The target is a bacterial 5-hydroxyisourate hydrolase, an enzyme of uric acid breakdown. The site is a stretch of its beta strands and adjoining loops, which a 93-residue minibinder meets with strands and loops of its own.

Target sequence: MGKLTTHVLDTANGKPGTNIIISLYQRTDSGSTLIKSTTTNHDGRTDEPLLEGQSLTAGKYELVFETAQYFRAIGVEVDEIPFLDDVVIRFGLNNTEQHYHVPLLVSPYSFSTYRGS

Starting binder: GDDDDRDYSLVIVEGNLKISLFVTREDGVLYAFVVLNRVDENGRELFPKIEMVSESDVVIDGDTATVTYEITATDPNTGEEYRIVDTRTLEKQ

The predicted pose of the binder on its target:
């Protein structure tokens, strides 16, 4: 039952963050290793968990959300150099039997995350 | 959609304030949020604040969700305090 999931909510427009590119990395002392890259679906979720079952291992991780590209694509005015570019969340997983939900609430000038389940 | 996606949202703009409300669910667990922002005359967001809303303050009725929320913030430019308490009906996405 252990899995890692995410959900992107566009707080500027009050709707799911659709078609946002997300990359998941495992962090090590020597850098980061890409595990997978995907996009959010119509609901602002990924069609499959980011990690589940045997692929869910304890460690340090990083999620990269290409949020500036998203806001430009839907026509939101952002500066030439956007204030928030990619949004990066670094977090740790310990218990491989748990559901870890790491969502992103994002606007062009602010973001939040929390640990859900 | 064919399945209840359970995302509900509303954006409220009153003067220079923008309030975004949403209700979502993950594995049966309900999450609700209110985002308060001040916007300039061009709609640019100035100081967003996000608060969680208690599940007990959310009532879901099919295609709508009714949310009661309270949010406070301090304008970082003026020091002015804002407090909003309201009840709103959100539409299913």
């Amino acid at each position: 039952m252990g899995k890692l999931t995410t959900h992107v909510l566009d707080t500027a427009n009050g709707k799911p963050g659709t078609n946002i590119i997300i990359s998941l990395y495992q962090r090590t002392d020597s850098g980061s290793t890409l595990i997978k890259s995907t996009t959010t679906n119509h609901d602002g979720r990924t069609d499959e968990p980011l990690l589940e079952g045997q692929s869910l291992t304890a460690g340090k991780y990083e999620l990269v959300f290409e949020t500036a590209q998203y806001f430009r694509a839907i026509g939101v005015e952002v500066d030439e150099i956007p204030f928030l570019d990619d949004v990066v969340i670094r977090f740790g997983l310990n218990n491989t039997e748990q559901h870890y939900h790491v969502p992103l609430l994002v606007s062009p000038y602010s973001f939040s995350t929390y640990r859900g389940s | 959609g064919d399945d209840d996606d359970r995302d509900y949202s509303l954006v409220i703009v009153e003067g220079n304030l923008k309030i975004s409300l949403f209700v979502t669910r993950e594995d049966g667990v309900l999450y609700a949020f209110v985002v308060l922002n001040r916007v300039d005359e061009n709609g640019r967001e100035l100081f967003p604040k996000i608060e969680m809303v208690s599940e007990s303050d959310v009532v879901i009725d099919g295609d709508t969700a009714t949310v009661t929320y309270e949010i406070t913030a301090t304008d970082p430019n003026t020091g002015e305090e804002y407090r909003i308490v309201d009840t709103r009906t959100l539409e299913k996405q």

On the target, L9, L105 and Y114 offer a hydrophobic surface, the turn from T11 to G14 exposes backbone groups, and H7, D43 and R45 form a polar cluster. All structures and binding outcomes here are computed rather than measured. Each step makes one or more swaps in the reference, the best design so far.

## Step 1: V11->T, R25->Y, D27->Q

Binder V11 rests against target N13, R25 hydrogen-bonds through its backbone to target R45, and loop residue D27 pairs with target K3 and bonds to H99. Together these swaps appear detrimental to predicted binding. The variant has no reliably modelled placement, and the blame cannot be assigned to any one swap.

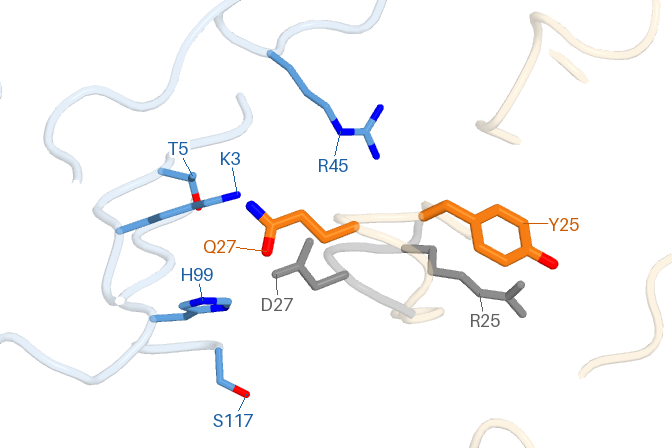
D27->Q and R25->Y near target K3, R45 and H99, with old side chains gray, new ones orange and target residues blue. Throughout, dashed lines are the polar contacts of just the one model drawn; a bond that most other predictions lack is treated as absent in the text.

## Step 2: S9->K

On the binder's first strand, S9 lies against target G14 and hydrogen-bonds to its backbone. The variant is predicted to bind less tightly than the reference. No convincing complex emerges, probably because lysine is too long for so close an approach to the target's main chain.

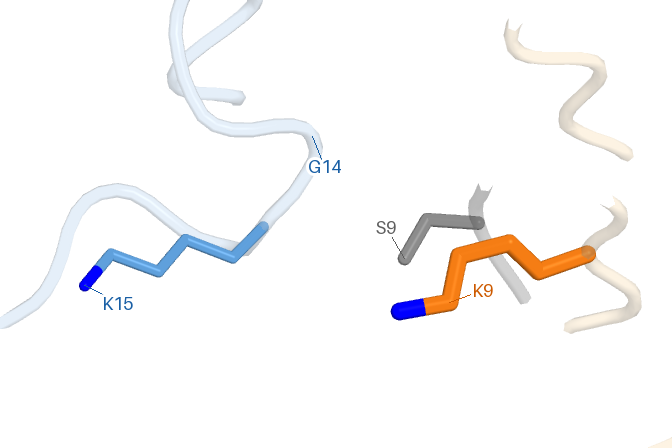
S9->K beside target G14 and K15.

## Step 3: D7->A, E26->M, Y31->S

Binder D7 only grazes the polar cluster. E26 forms a salt bridge with target R45 and contacts T5, H99 and H101, while Y31 lies on target Y114 and G116 and bonds to the S117 backbone. The prediction is that these swaps may render the binder less potent. Its placement becomes uncertain; losing an aromatic surface and a charge pair at once is a plausible cause.

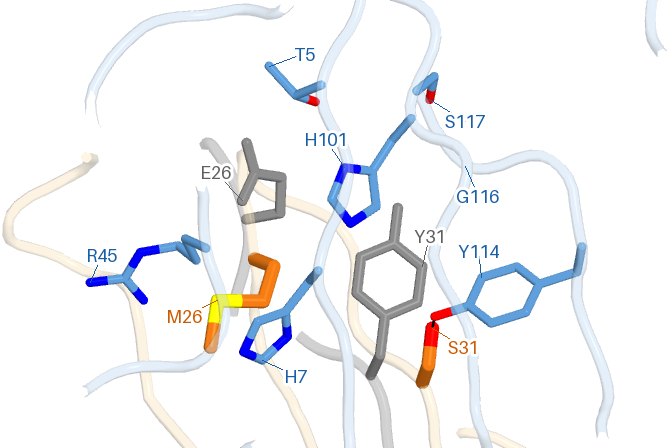
E26->M and Y31->S with target R45, H101, Y114 and G116.

## Step 4: E26->S

Here binder E26, the second-strand partner of target R45, changes alone. The swap appears inconsequential for predicted binding, and the reference stays. Serine gives up the salt bridge but touches and hydrogen-bonds to target H101, suggesting that another polar contact can stand in for the charge pair.

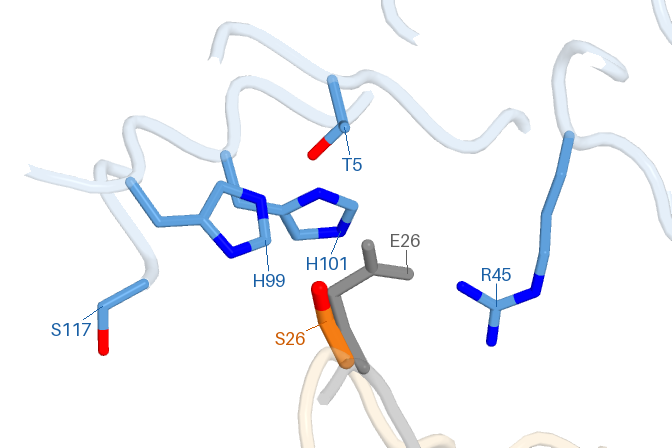
E26->S among target T5, R45, H99 and H101.

## Step 5: D27->T

Binder D27 offers its carboxylate to target K3 and both leans on and bonds to H99. The threonine variant is expected to bind less tightly than the reference. It finds no dependable position on the target. Perhaps a short, branched side chain loses the charge pair without offering enough surface in return.

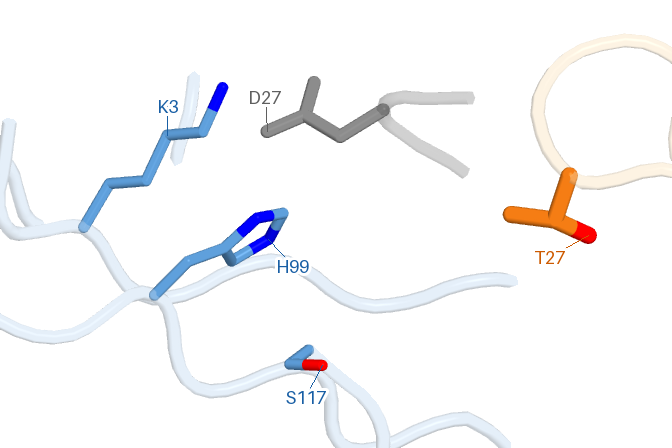
D27->T, laid onto the earlier design's pose, near target K3 and H99.

## Step 6: D7->E, F33->M, P48->I

Binder D7 skims the polar cluster, F33 on the third strand covers target L9, L105 and Y114, and loop residue P48 meets target S110. These swaps may leave the binder less potent, according to the prediction. No trustworthy contacts can be read. Flexible methionine may cover the hydrophobic patch less well than a ring, though the other swaps could matter as much.

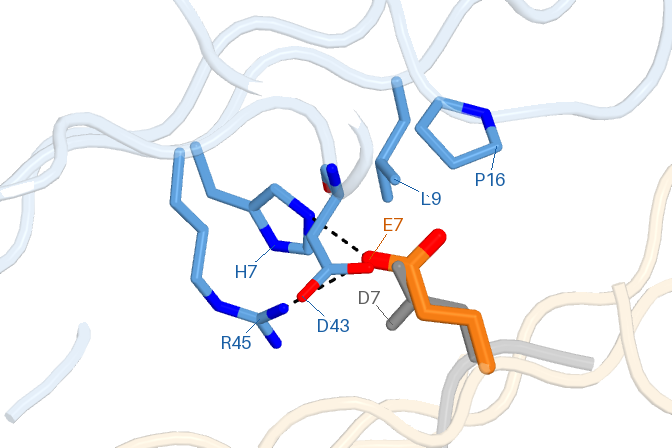
D7->E near target H7, P16, D43 and R45.

## Step 7: D27->Y

Binder D27, the partner of target K3 and H99, now becomes aromatic. The swap appears neutral for predicted binding and is not kept. Tyrosine lies against target T5 and H99, while binder E26 moves its hydrogen bond from target T5 to H7. The K3 salt bridge thus seems dispensable when a broad ring supplies packing instead.

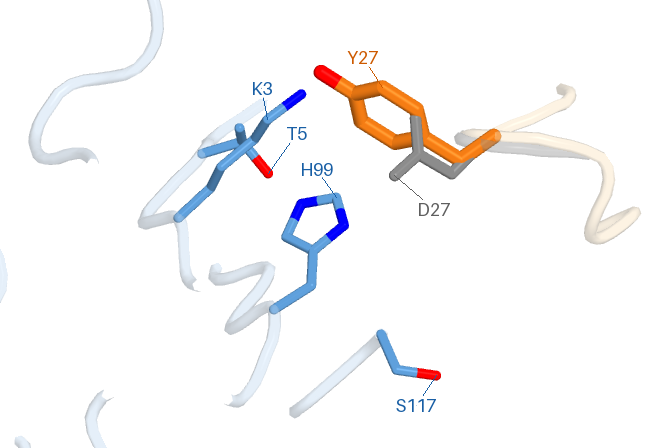
D27->Y with target K3, T5 and H99.

## Step 8: D5->K, K18->T, D27->L

Binder D5 brushes target D43 and R45, K18 hydrogen-bonds to the backbone of target A12, and D27 holds target K3 and H99. This variant is computed to bind less tightly than the reference. Its binding mode is unresolved. Lost polar contacts, or a new positive charge near target R45, could be responsible.

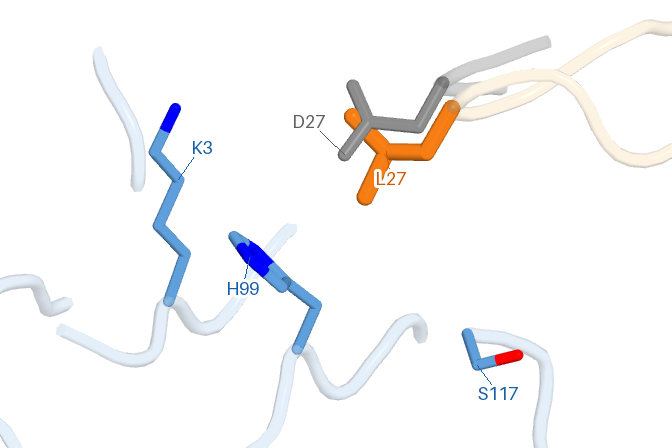
D27->L near target K3, H99 and S117.

## Step 9: T24->P

T24, within the binder's second strand, hydrogen-bonds to target H7 and R45. As modelled, proline may make the binder less potent. No well-defined complex results. Proline lacks both the hydroxyl and the backbone NH, so it probably removes contacts and distorts a strand that carries much of the interface.

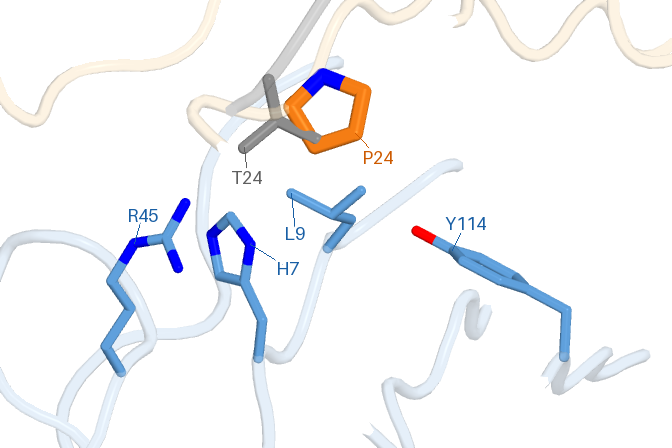
T24->P among target H7, L9, R45 and Y114.

## Step 10: R25->I

Binder R25 engages target R45 through its backbone. The swap appears beneficial to predicted binding, and this variant becomes the reference. Isoleucine keeps the same bond, and binder E26 and F33 actually shed some contacts, so the contacts do not explain the gain. A beta-branched residue may steady the strand, or removing a positive charge near target R45 may help.

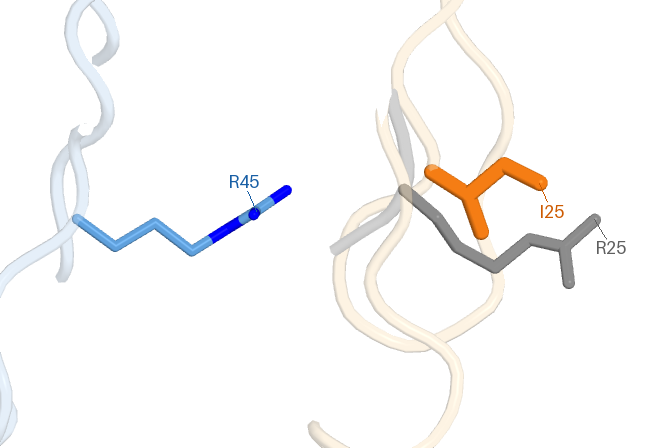
R25->I beside target R45.

## Step 11: D7->T, V11->L, R38->K

In the new reference, binder D7 hydrogen-bonds to target H7 and pairs with R45, V11 scarcely reaches target N13 and G14, and R38 has no lasting contact. The variant is predicted to bind far more tightly, and all three swaps are carried forward.

Binder T7 now sits against target H7 and hydrogen-bonds to H7, D43 and R45, and the backbone of binder R6 also bonds to that arginine. Binder L11 reaches target N13, while K38 remains uninvolved. A hydroxyl that both donates and accepts probably suits this mixed cluster, but the step does not separate the swaps' contributions.

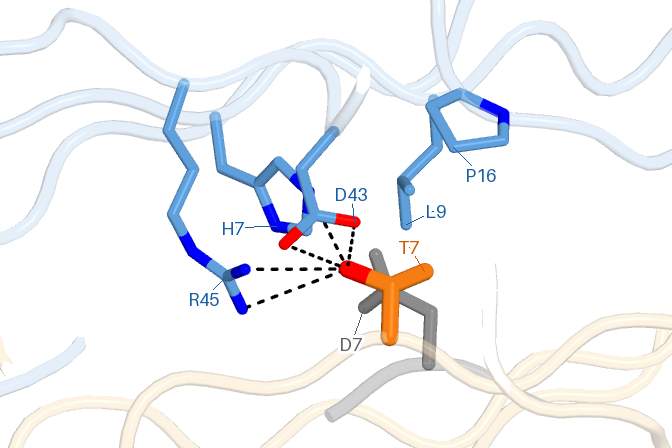
D7->T with target H7, D43 and R45.

## Step 12: L11->S

L11, on the binder's first strand, rests on target N13. Serine here is predicted to leave the binder less potent than the reference. It makes only glancing contact with target N13 and G14, which suggests that leucine's reach and nonpolar surface are useful.

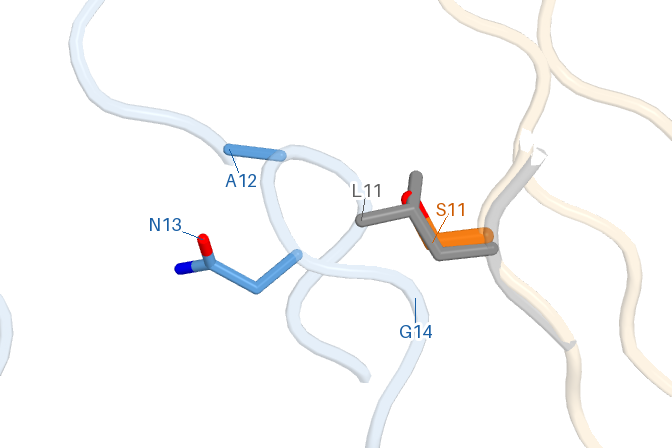
L11->S beside target A12, N13 and G14.

## Step 13: E45->Q

Binder loop residue E45 hydrogen-bonds to target S107. The swap appears to make little difference to predicted binding, so the reference stands. Glutamine keeps the bond and adds contact with target Y109; the negative charge seems unnecessary.

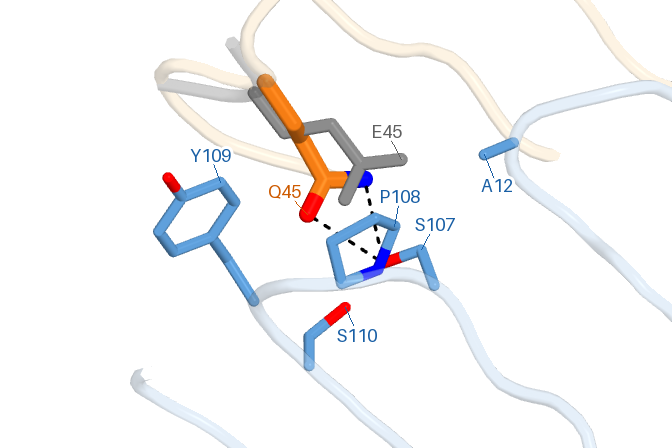
E45->Q near target S107, Y109 and S110.

## Step 14: S20->Y

S20, on the binder's second strand, nestles against target T11 and bonds to its backbone. The variant is expected to bind far less tightly than the reference. Tyrosine touches target T11 and G14 but loses the hydrogen bond, and binder F22 and T24 lose their packing against target K15 and L9, respectively. The ring probably crowds a spot sized for a small residue.

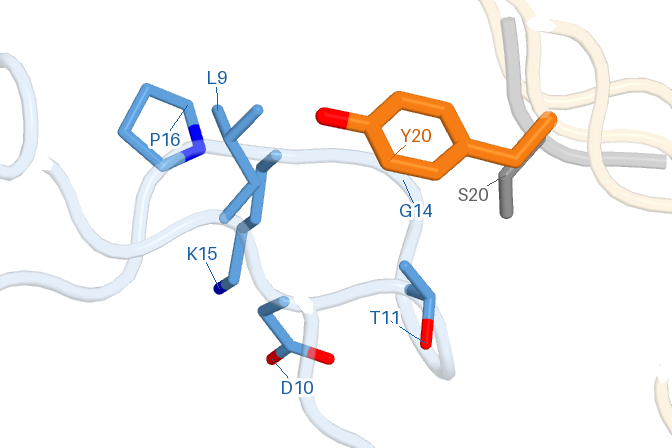
S20->Y with target L9, T11, G14 and K15.

## Step 15: I50->V

I50, on the binder's fourth strand, leans on target L105. Valine may leave the binder about equally potent in the prediction, and it is not adopted. The shorter side chain only just reaches target L105 and S112, so close packing here seems to contribute little.

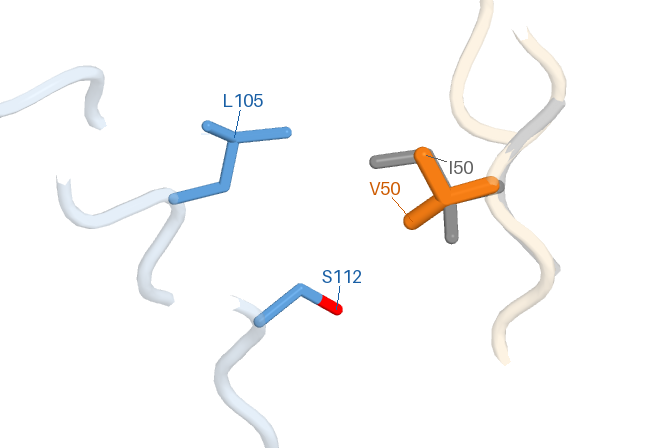
I50->V near target L105 and S112.

## Step 16: D5->M, K18->A, F33->Y

Binder D5 lies against target R45, K18 bonds to the target A12 backbone, and F33 covers the hydrophobic patch. The combination appears detrimental to predicted binding. M5 and Y33 retain the packing, and Y33 adds a hydrogen bond to target Y114, but A18 makes no steady contact and binder D27 lets go of target H99. Those losses may outweigh the new bond, although no swap is tested alone.

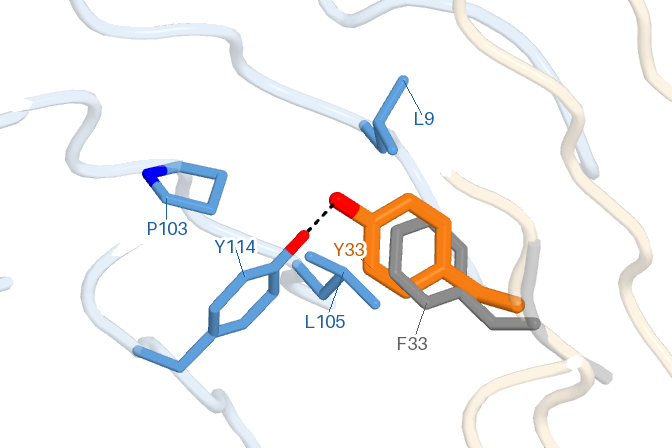
F33->Y among target L9, L105 and Y114.

## Step 17: F22->Y

F22, on the binder's second strand, fits among target L9, T11, G14 and K15. The variant is computed to bind far less tightly than the reference. The added hydroxyl bonds to the backbone of target D10, but the ring loses K15 and binder S20 no longer packs against target T11. These modest shifts hardly account for so large a drop; burying a hydroxyl in a snug pocket may cost more than its bond repays.

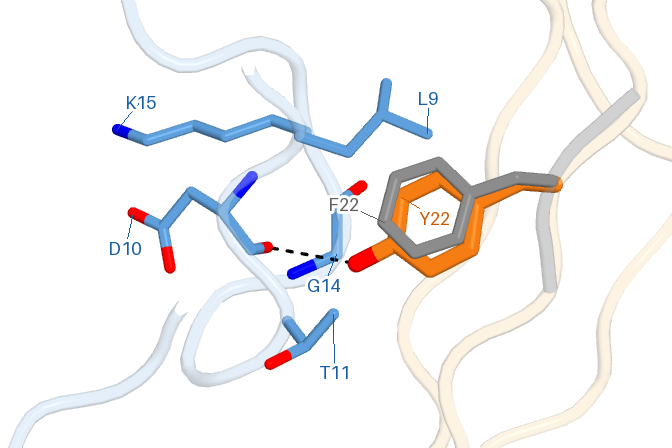
F22->Y with target L9, D10, T11, G14 and K15.

## Step 18: T7->K, R44->V, P48->I

Binder T7 ties into the polar cluster, R44 pairs with target D79 and lies on Y109, and P48 touches target S110. These swaps are predicted to render the binder far less potent. The variant cannot be placed with confidence. Lysine could disrupt the cluster and repel target R45, while valine cannot pair with D79, but their shares are unknown.

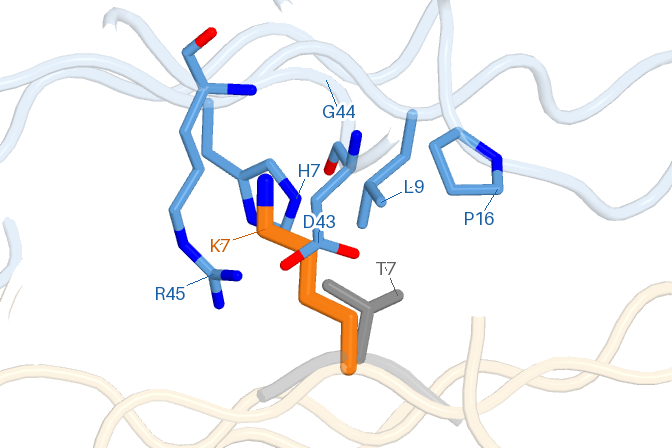
T7->K, laid onto the earlier design's pose, near target H7, D43 and R45.

## The best design and what the target wants

The best design is the step 11 variant, which carries D7->T, V11->L, R25->I and R38->K. It is predicted to bind far better than the start, with a confidently modelled interface.

Final binder: GDDDDRTYSLLIVEGNLKISLFVTIEDGVLYAFVVLNKVDENGRELFPKIEMVSESDVVIDGDTATVTYEITATDPNTGEEYRIVDTRTLEKQ

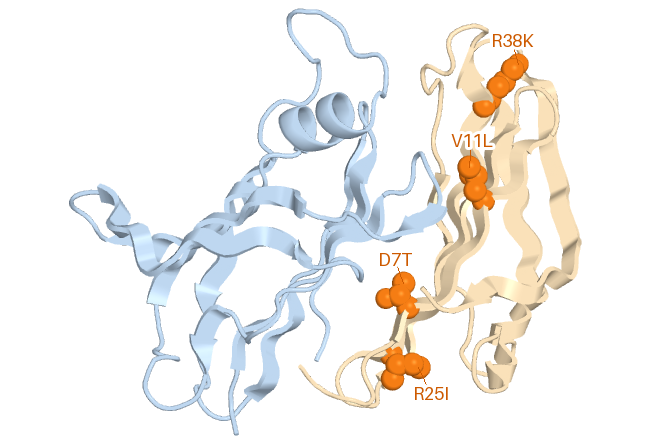
The whole final complex, with the target pale blue, the binder pale orange and side chains that differ from the start as orange spheres.

The predictions favor a close fit between the binder's first two strands and the target's T11 to G14 turn: small hydrogen-bonding residues at binder positions 9 and 20, leucine at 11 and phenylalanine at 22. Facing target H7, D43 and R45, they favor threonine at 24, isoleucine at 25 and threonine at 7, the last supported only alongside other swaps. The best design also keeps binder Y31 and F33 over the hydrophobic surface, K18 at the target A12 backbone and R44 opposite target D79, though none of these is varied alone.

There is more latitude at binder positions 26, 27, 45 and 50, where serine, tyrosine, glutamine and valine, respectively, leave predicted binding about the same. The predictions disfavor lysine at 9, serine at 11, proline at 24, threonine at 27 and especially tyrosine at 20 or 22, where added bulk or a new hydrogen bond seems a poor exchange for the existing fit.